Nanobody replacements at the surface of a DUF2442 protein

The target is a DUF2442 domain-containing protein from Hyphomicrobiales, possibly just one domain of it: MKKLPRVATAEPVIHGVLKLIFLDGYEGVIDLRPLIARGKVFTWLQDPENFSGVRVDEYGHSISWTDESGYTLDFGADSLRRDCERQAEIHKLMVG

The starting binder is a nanobody of 121 residues: EVQLVESGGRLVRTGGSLRLSCAASGDTSGIDSMGWFRQAPGKEREVVAEIFFEGGPRWHADFVKGRFTISRDNAKNTVYLQMNSLKPEDTAVYYCAAAGDSLRGGDVDHWGQGTQVTVSS

A model of the two together, with the target as the first chain:
Amino acid sequence: MKKLPRVATAEPVIHGVLKLIFLDGYEGVIDLRPLIARGKVFTWLQDPENFSGVRVDEYGHSISWTDESGYTLDFGADSLRRDCERQAEIHKLMVG
Amino acid sequence: EVQLVESGGRLVRTGGSLRLSCAASGDTSGIDSMGWFRQAPGKEREVVAEIFFEGGPRWHADFVKGRFTISRDNAKNTVYLQMNSLKPEDTAVYYCAAAGDSLRGGDVDHWGQGTQVTVSS
């Protein structure tokens, strides 16, 4: 039976970049700086204190940020896992 | 030009589930977000959910949180709305929408023709 990804922890390594640890022990990094740089709905995450307020869902299905108005942006754990694995594979191919 | 084509709307029972699809065609390079609005008879169109790229980030309106989930498949240029625990209040025409920024904060650049969802008791 395939295990569905679940996030255990999400912590900033630097502003805009998260280290993720999944319940199965997988560790990955996701770079969100291009996203934050878009502005508009993402502008408030350009403040490092707001970015560091990322939360992991109670059961690990997603990570999210919620501003004071209740606006919540989230990423699903399965998508985060795929993105981490895709970026790691691309990086391996580019190392020279 | 960008064209958005919705599918999947139908009659379902209260408590039922339904998945809407929206396929985008044309030059989508200027699109940053896609998502769904709905319009019930006699009401204004309201944003339901928004997703910026495959895997997120995404947003769901409070009135559907925990019941509806938006997702996106970039390879197919398709956005989905998985609708669970449907209520009669969810009865509406559902419109796919796309924008060069956010559906919530700016003008929607492209609309689909809509797909009817009807939830019966």

Numbering runs sequentially along each chain, without an antibody scheme. The target site combines hydrophobic residues (Leu35, Val41, Phe42), two basic ones (Arg38, Lys40) and a strand that includes Tyr71 through Phe75. The binder's CDR2 loop initially lies against the hydrophobic residues and the strand, CDR1 reaches Arg38, and CDR3 meets Lys40, Val41 and Tyr71. Nothing here is measured in a laboratory: all structures and outcomes are computed predictions.

Is p.Trp59Tyr expected to strengthen, weaken or preserve binding? It strengthens it, by this estimate, and the variant becomes the current lead. In CDR2, tryptophan rests against the target's Tyr71 and Thr72. Tyrosine keeps only the Tyr71 contact, but the binder's Glu50 gains a hydrogen bond to that same residue. The smaller ring may leave room for this bond.

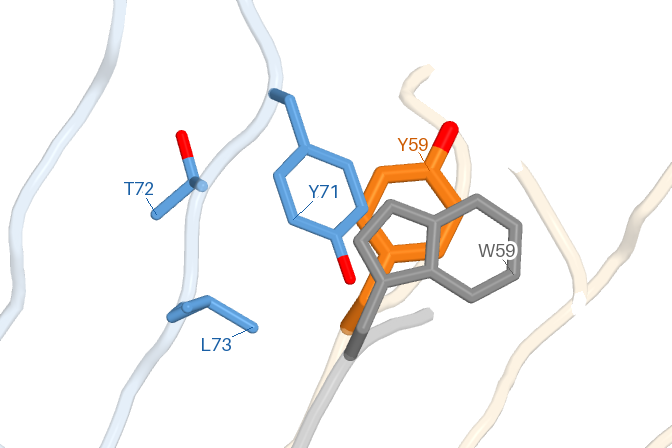
The replacement p.Trp59Tyr, with the old side chain in gray, the new one in orange, and target Tyr71, Thr72 and Leu73 in blue. Only one of the repeated predictions is pictured each time, with dashes for its possible hydrogen bonds; the discussion ignores those that don't recur across predictions.

Does p.Asp32Asn/p.Tyr59Trp undermine what the current lead does well? Yes, severely, according to the prediction. In the lead, CDR1's Asp32 forms salt bridges with target Arg38 and Lys40, which neutral asparagine cannot do. The step also reverses the earlier gain at position 59. The variant has no reliable placement on the target, and the two effects cannot be separated.

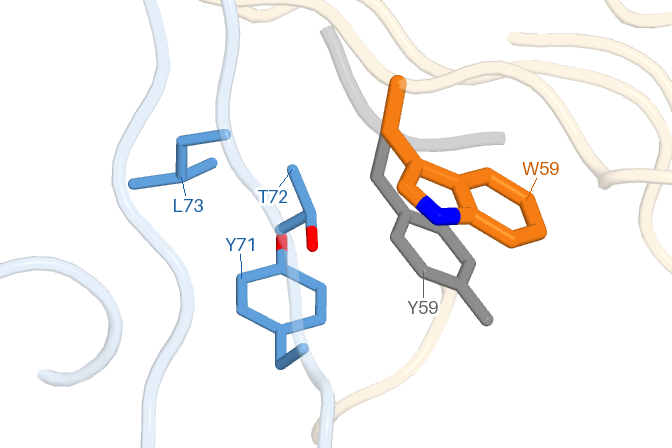
The replacement p.Tyr59Trp beside target Tyr71, Thr72 and Leu73.

If p.Asp32Tyr/p.Gly100Tyr/p.Ser102Asn is made, does predicted binding suffer? Yes, greatly, and the new contacts are too uncertain to describe. Binder position 32 again loses its negative charge. In CDR3, a bulky ring replaces Gly100, whose backbone hydrogen-bonds to target Lys40, and a larger amide replaces Ser102, which lies against target Val41. Lost charge pairing and crowding are both plausible causes.

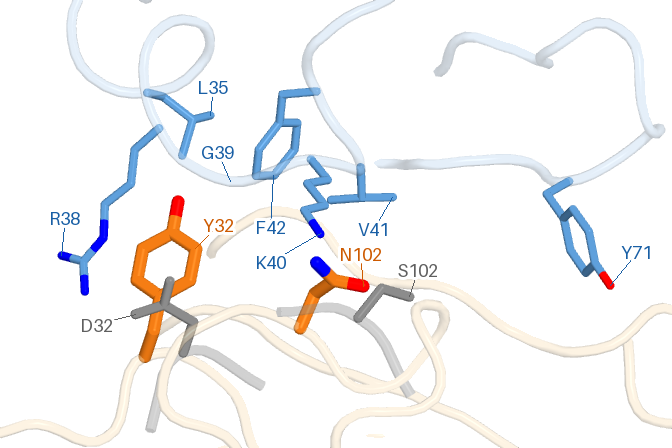
The replacements p.Asp32Tyr/p.Ser102Asn near target Arg38, Lys40 and Val41.

Should p.Tyr59Trp/p.Gly106Asp be a priority when choosing binders to make? No, modelled binding falls. The binder's Tyr59 sits against target Tyr71, whereas tryptophan now only grazes Thr72, and the hydrogen bond from binder Glu50 disappears. Position 106 in CDR3 has no steady target contact before or after. This points toward the tryptophan, although the added charge may also matter.

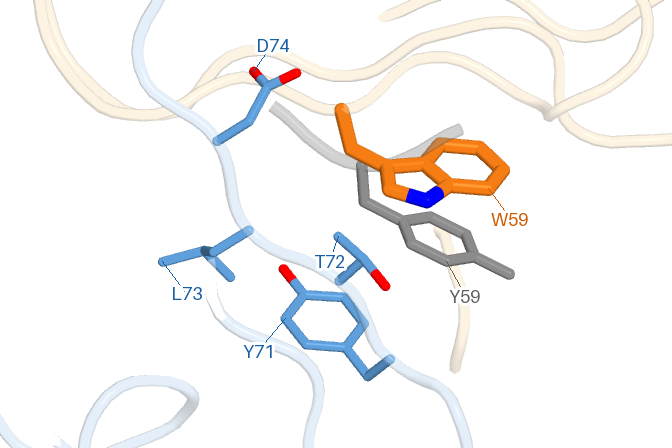
The replacement p.Tyr59Trp along the target strand from Tyr71 to Asp74.

What happens to computed binding with p.Phe52Leu/p.Asp101Tyr? It decreases sharply, and no dependable complex emerges. In the lead, Phe52 of CDR2 contacts target Val41, Phe42 and Leu73, while Asp101 of CDR3 rests on target Lys40 and hydrogen-bonds to the backbone of Val41. Leucine changes the hydrophobic shape, and tyrosine removes an acid beside a lysine. Either could be responsible.

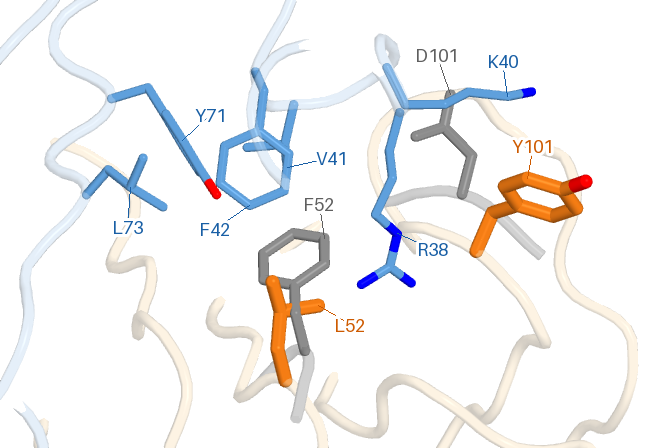
The replacements p.Phe52Leu/p.Asp101Tyr with target Lys40, Val41, Phe42 and Leu73.

What is the best estimate for p.Gly55Leu/p.Asp101Glu/p.Arg104Thr: stronger, weaker or unchanged binding? Stronger, by this estimate, and all three replacements join the current lead. In CDR2, Gly55 only brushes target Phe75 and Ser79, while leucine reaches Asp83 on a target helix. In CDR3, Glu101 loses the aspartate's hydrogen bond and lightly touches target Arg38 and Lys40. Thr104 meets target Val41, giving up the arginine's contacts with Ser69 and Tyr71.

The binder also shifts. Its Glu54 gains a salt bridge to target Arg38, and its Tyr59 gains contacts with target Val41 and Leu73, while its Glu50, Phe53 and Pro57 let go of target Tyr71, Leu35 and Leu73, respectively. The benefit may come from this new seating, and no single replacement can take the credit.

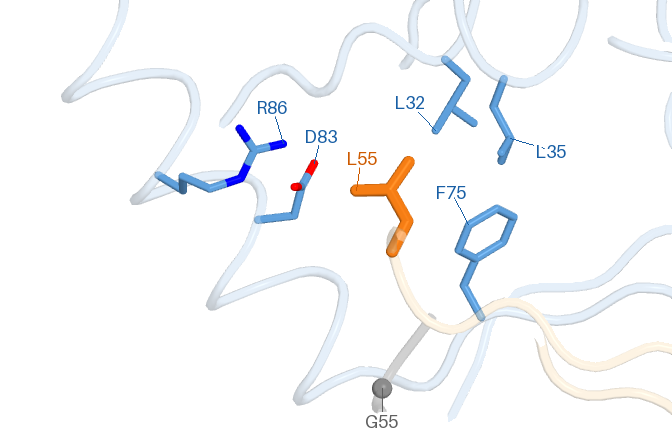
The replacement p.Gly55Leu near target Leu35, Phe75 and Asp83, with the old binder laid onto the new pose.

Does p.Phe52Val/p.Gly56Asp undermine the current lead? No, it builds on it with a large predicted gain, and both CDR2 replacements are carried forward. Valine keeps the contact with target Phe42 and drops the one with Val41. Like the glycine before it, Asp56 skims target Asp74, but it also approaches Ser79 and Arg82. The binder's Glu54 now lies against target Leu35. A smaller residue at 52 may let the loop settle, and an acid may suit the neighborhood of Arg82, but these modest changes do not clearly explain so large a gain.

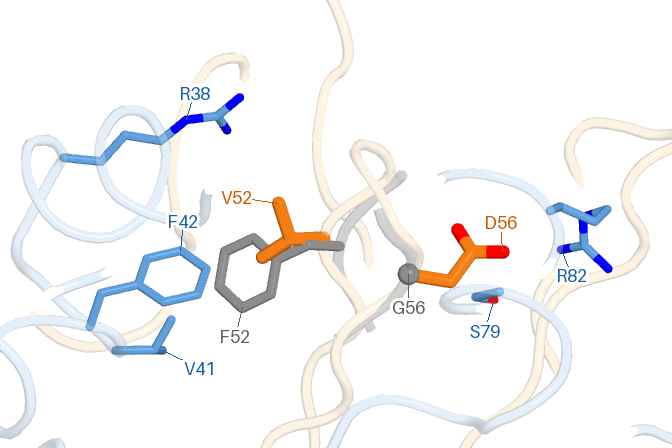
The replacements p.Phe52Val/p.Gly56Asp with target Val41, Phe42, Ser79 and Arg82.

If p.Leu55Tyr is made, is binding expected to suffer? Yes, the predicted loss is large. The binder's Leu55 by now nestles against target Leu35, Phe75 and Asp83. Tyrosine keeps those contacts and adds a hydrogen bond to target Arg86, so the contacts do not account for the result. Perhaps the rigid, more polar ring fits this space poorly.

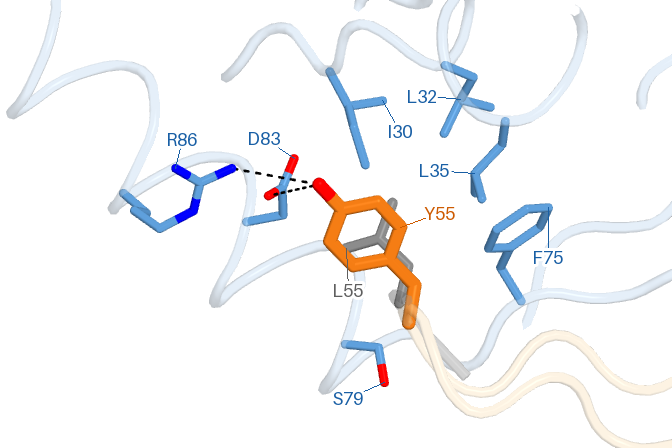
The replacement p.Leu55Tyr among target Leu35, Phe75, Asp83 and Arg86.

Does p.Asp56Pro/p.Arg58Phe/p.Ser102Arg deserve priority? No, predicted binding falls steeply, leaving the binder's position unresolved. In the lead, Arg58 of CDR2 holds target Asp74 through packing, a salt bridge and a hydrogen bond between backbones. Phenylalanine cannot supply the charge, and proline constrains the nearby loop. Arginine at 102 would also put a positive charge where serine touches target Lys40. Any of these could contribute.

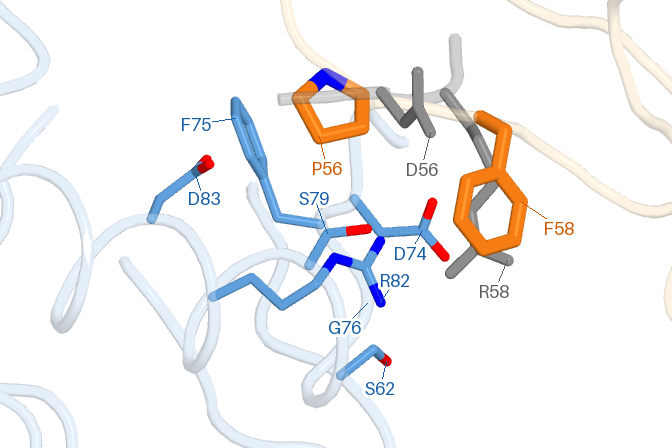
The replacements p.Asp56Pro/p.Arg58Phe near target Asp74, Ser79 and Arg82.

What happens to modelled binding if p.Arg58Leu is introduced? It decreases. Leucine retains the backbone hydrogen bond to target Asp74 but loses the salt bridge and the packing. Elsewhere, binder Val47 meets target Tyr71 as binder Asp62 leaves it, and new hydrogen bonds join the binder's Leu55 backbone to target Ser79 and its Tyr59 to target Asp67. These additions apparently cannot make up for the arginine.

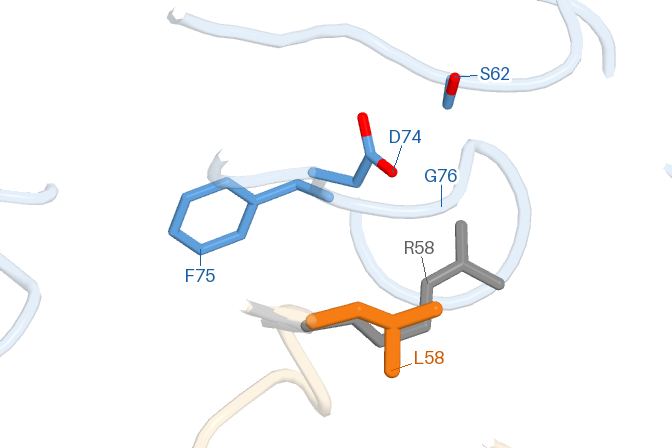
The replacement p.Arg58Leu beside target Ser62, Asp74 and Phe75.

Is p.Arg58Tyr likely to strengthen, weaken or preserve binding? It weakens it greatly, by this estimate. Tyrosine keeps both the backbone bond and the packing with target Asp74, and the surrounding contacts change as they do with leucine. The salt bridge is missing in both variants, which suggests that filling the space is no substitute for pairing the charge. The contacts do not explain why tyrosine costs more.

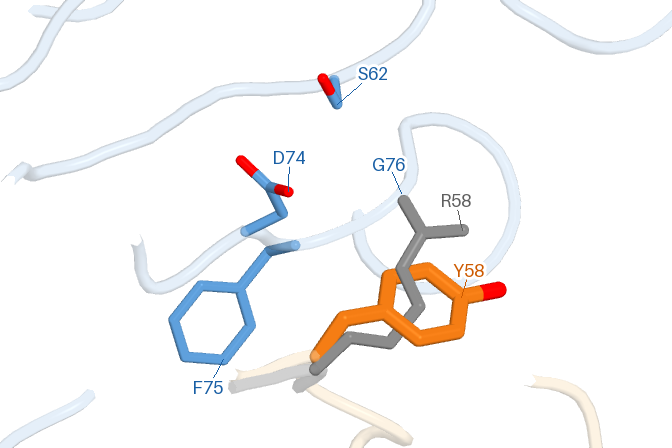
The replacement p.Arg58Tyr beside target Asp74, Phe75 and Gly76.

Does p.Glu50Lys/p.Arg58Asn/p.Gly106Phe undermine the current lead's strengths? Yes, heavily, in the prediction. Binder Lys50 contacts target Val41 more fully than glutamate does, but Asn58 keeps only the backbone bond to target Asp74, and Phe106 loses the glycine's faint touch on target Lys40. The binder shifts, and its Asp62, Ser102 and Thr104 part from target Tyr71, Lys40 and Val41. The lost salt bridge and a looser CDR3 probably both count.

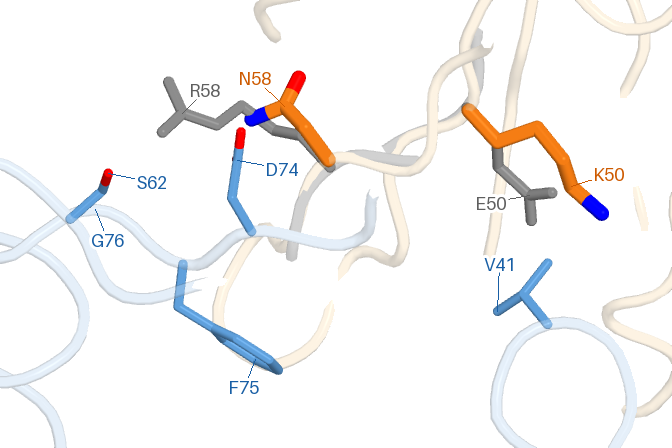
The replacements p.Glu50Lys/p.Arg58Asn with target Val41 and Asp74.

If p.Glu54Leu is made, does computed binding suffer? Yes, it declines. This CDR2 glutamate lies against target Leu35, and leucine touches both Leu35 and Arg38. Although the current lead shows no steady salt bridge here, an acid may still complement the nearby arginine better than a hydrocarbon does.

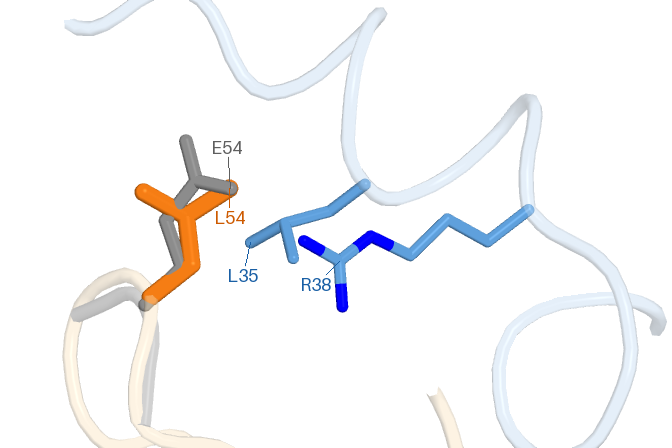
The replacement p.Glu54Leu next to target Leu35 and Arg38.

Should p.Pro57Arg move up the list of binders to make? No, predicted binding falls a long way, with no trustworthy arrangement of the complex. The binder's Pro57 sits against the rings of target Phe42 and Phe75. Proline is compact and stiffens a loop, so a long, charged arginine probably disturbs both the hydrophobic fit and the shape of CDR2.

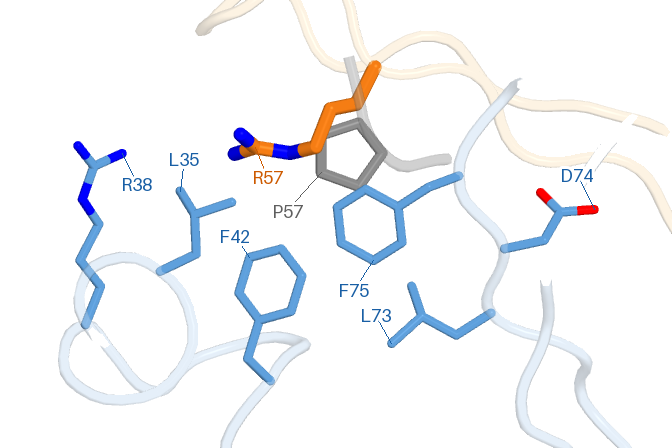
The replacement p.Pro57Arg near target Leu35, Phe42, Leu73 and Phe75.

What is binding expected to do with p.Leu55Ile/p.Arg58Tyr? It is predicted to decrease sharply. Isoleucine keeps the leucine's partners and adds target Ile30 and Ser79, while Tyr58 again lacks the salt bridge to target Asp74. The binder's Val47, Tyr59 and His60 gain contacts, and its Asp62 loses target Tyr71. Since p.Arg58Tyr alone causes a large drop, this step says little about isoleucine.

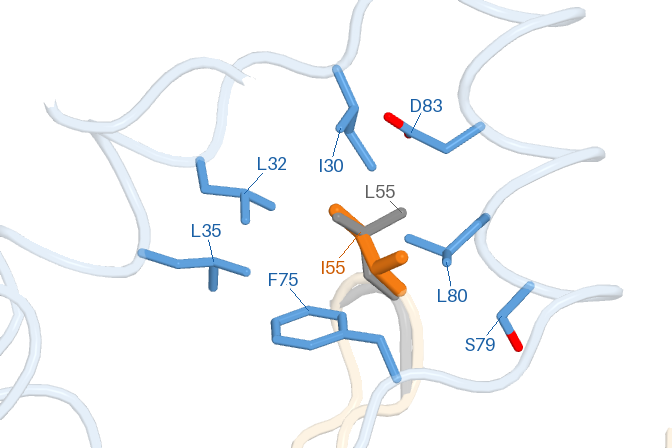
The replacement p.Leu55Ile among target Ile30, Leu35, Phe75, Ser79 and Asp83.

Is p.Pro57Leu/p.Arg58Glu/p.Tyr59Pro estimated to strengthen, weaken or preserve binding? It weakens it greatly, by this estimate, and the variant cannot be placed with confidence. Leucine displaces the proline beside target Phe42 and Phe75, and glutamate would face the like charge of target Asp74. Proline at 59 removes the ring that contacts target Val41, Tyr71 and Leu73, and may distort the backbone pairing. Their separate shares are unknown.

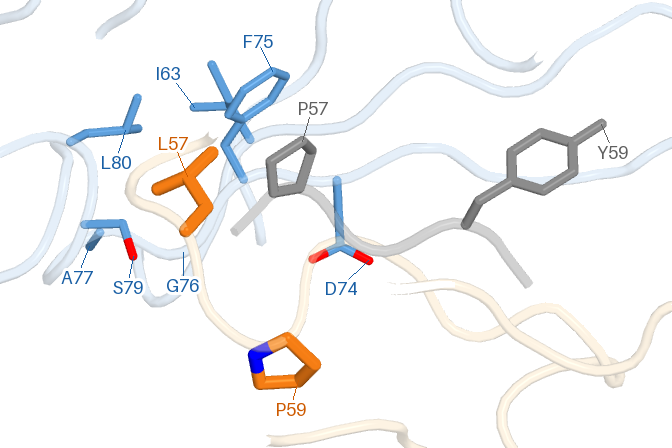
The replacements p.Pro57Leu/p.Tyr59Pro near target Asp74, Phe75 and Ser79, with the variant laid onto the earlier design's pose.

The best design carries p.Phe52Val/p.Gly55Leu/p.Gly56Asp/p.Trp59Tyr/p.Asp101Glu/p.Arg104Thr. Its interface is modelled with confidence, and it is predicted to bind far better than the starting nanobody.

Its sequence is: EVQLVESGGRLVRTGGSLRLSCAASGDTSGIDSMGWFRQAPGKEREVVAEIVFELDPRYHADFVKGRFTISRDNAKNTVYLQMNSLKPEDTAVYYCAAAGESLTGGDVDHWGQGTQVTVSS

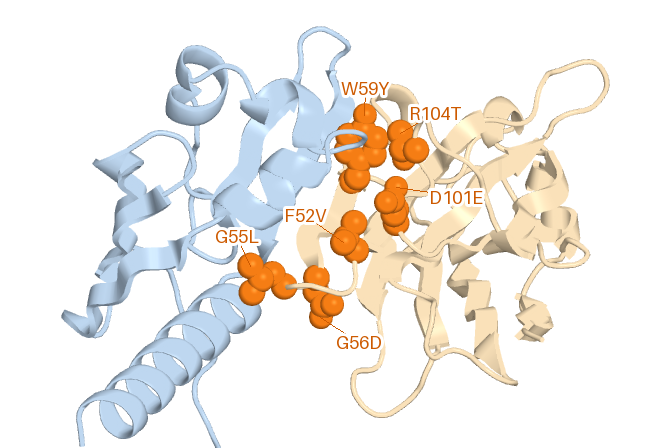
The whole final complex, with the target in pale blue, the binder in pale orange and the side chains that differ from the start as orange spheres.

The predictions favor a binder whose CDR2 follows the target strand and covers the adjoining hydrophobic patch. They prefer arginine at binder position 58 for target Asp74, proline at 57 for Phe42 and Phe75, and tyrosine over tryptophan at 59 for Tyr71. Leucine suits position 55, against target Leu35, Phe75 and Asp83, much better than tyrosine does. The binder's small Val52 and acidic Asp56 are supported as a pair, and its framework residues His60, Ala61 and Asp62 extend the contact along the strand.

Near target Arg38 and Lys40, the favored design keeps acids at binder positions 32, 54 and 101, though only 54 is tested alone. Its small CDR3 residues Ser102, Thr104 and Gly105 fit against the target's Lys40 and Val41 loop. The predictions argue against removing the charge at 58 or 54, putting arginine at 57, or placing a tyrosine ring at 55, even where a replacement adds contacts.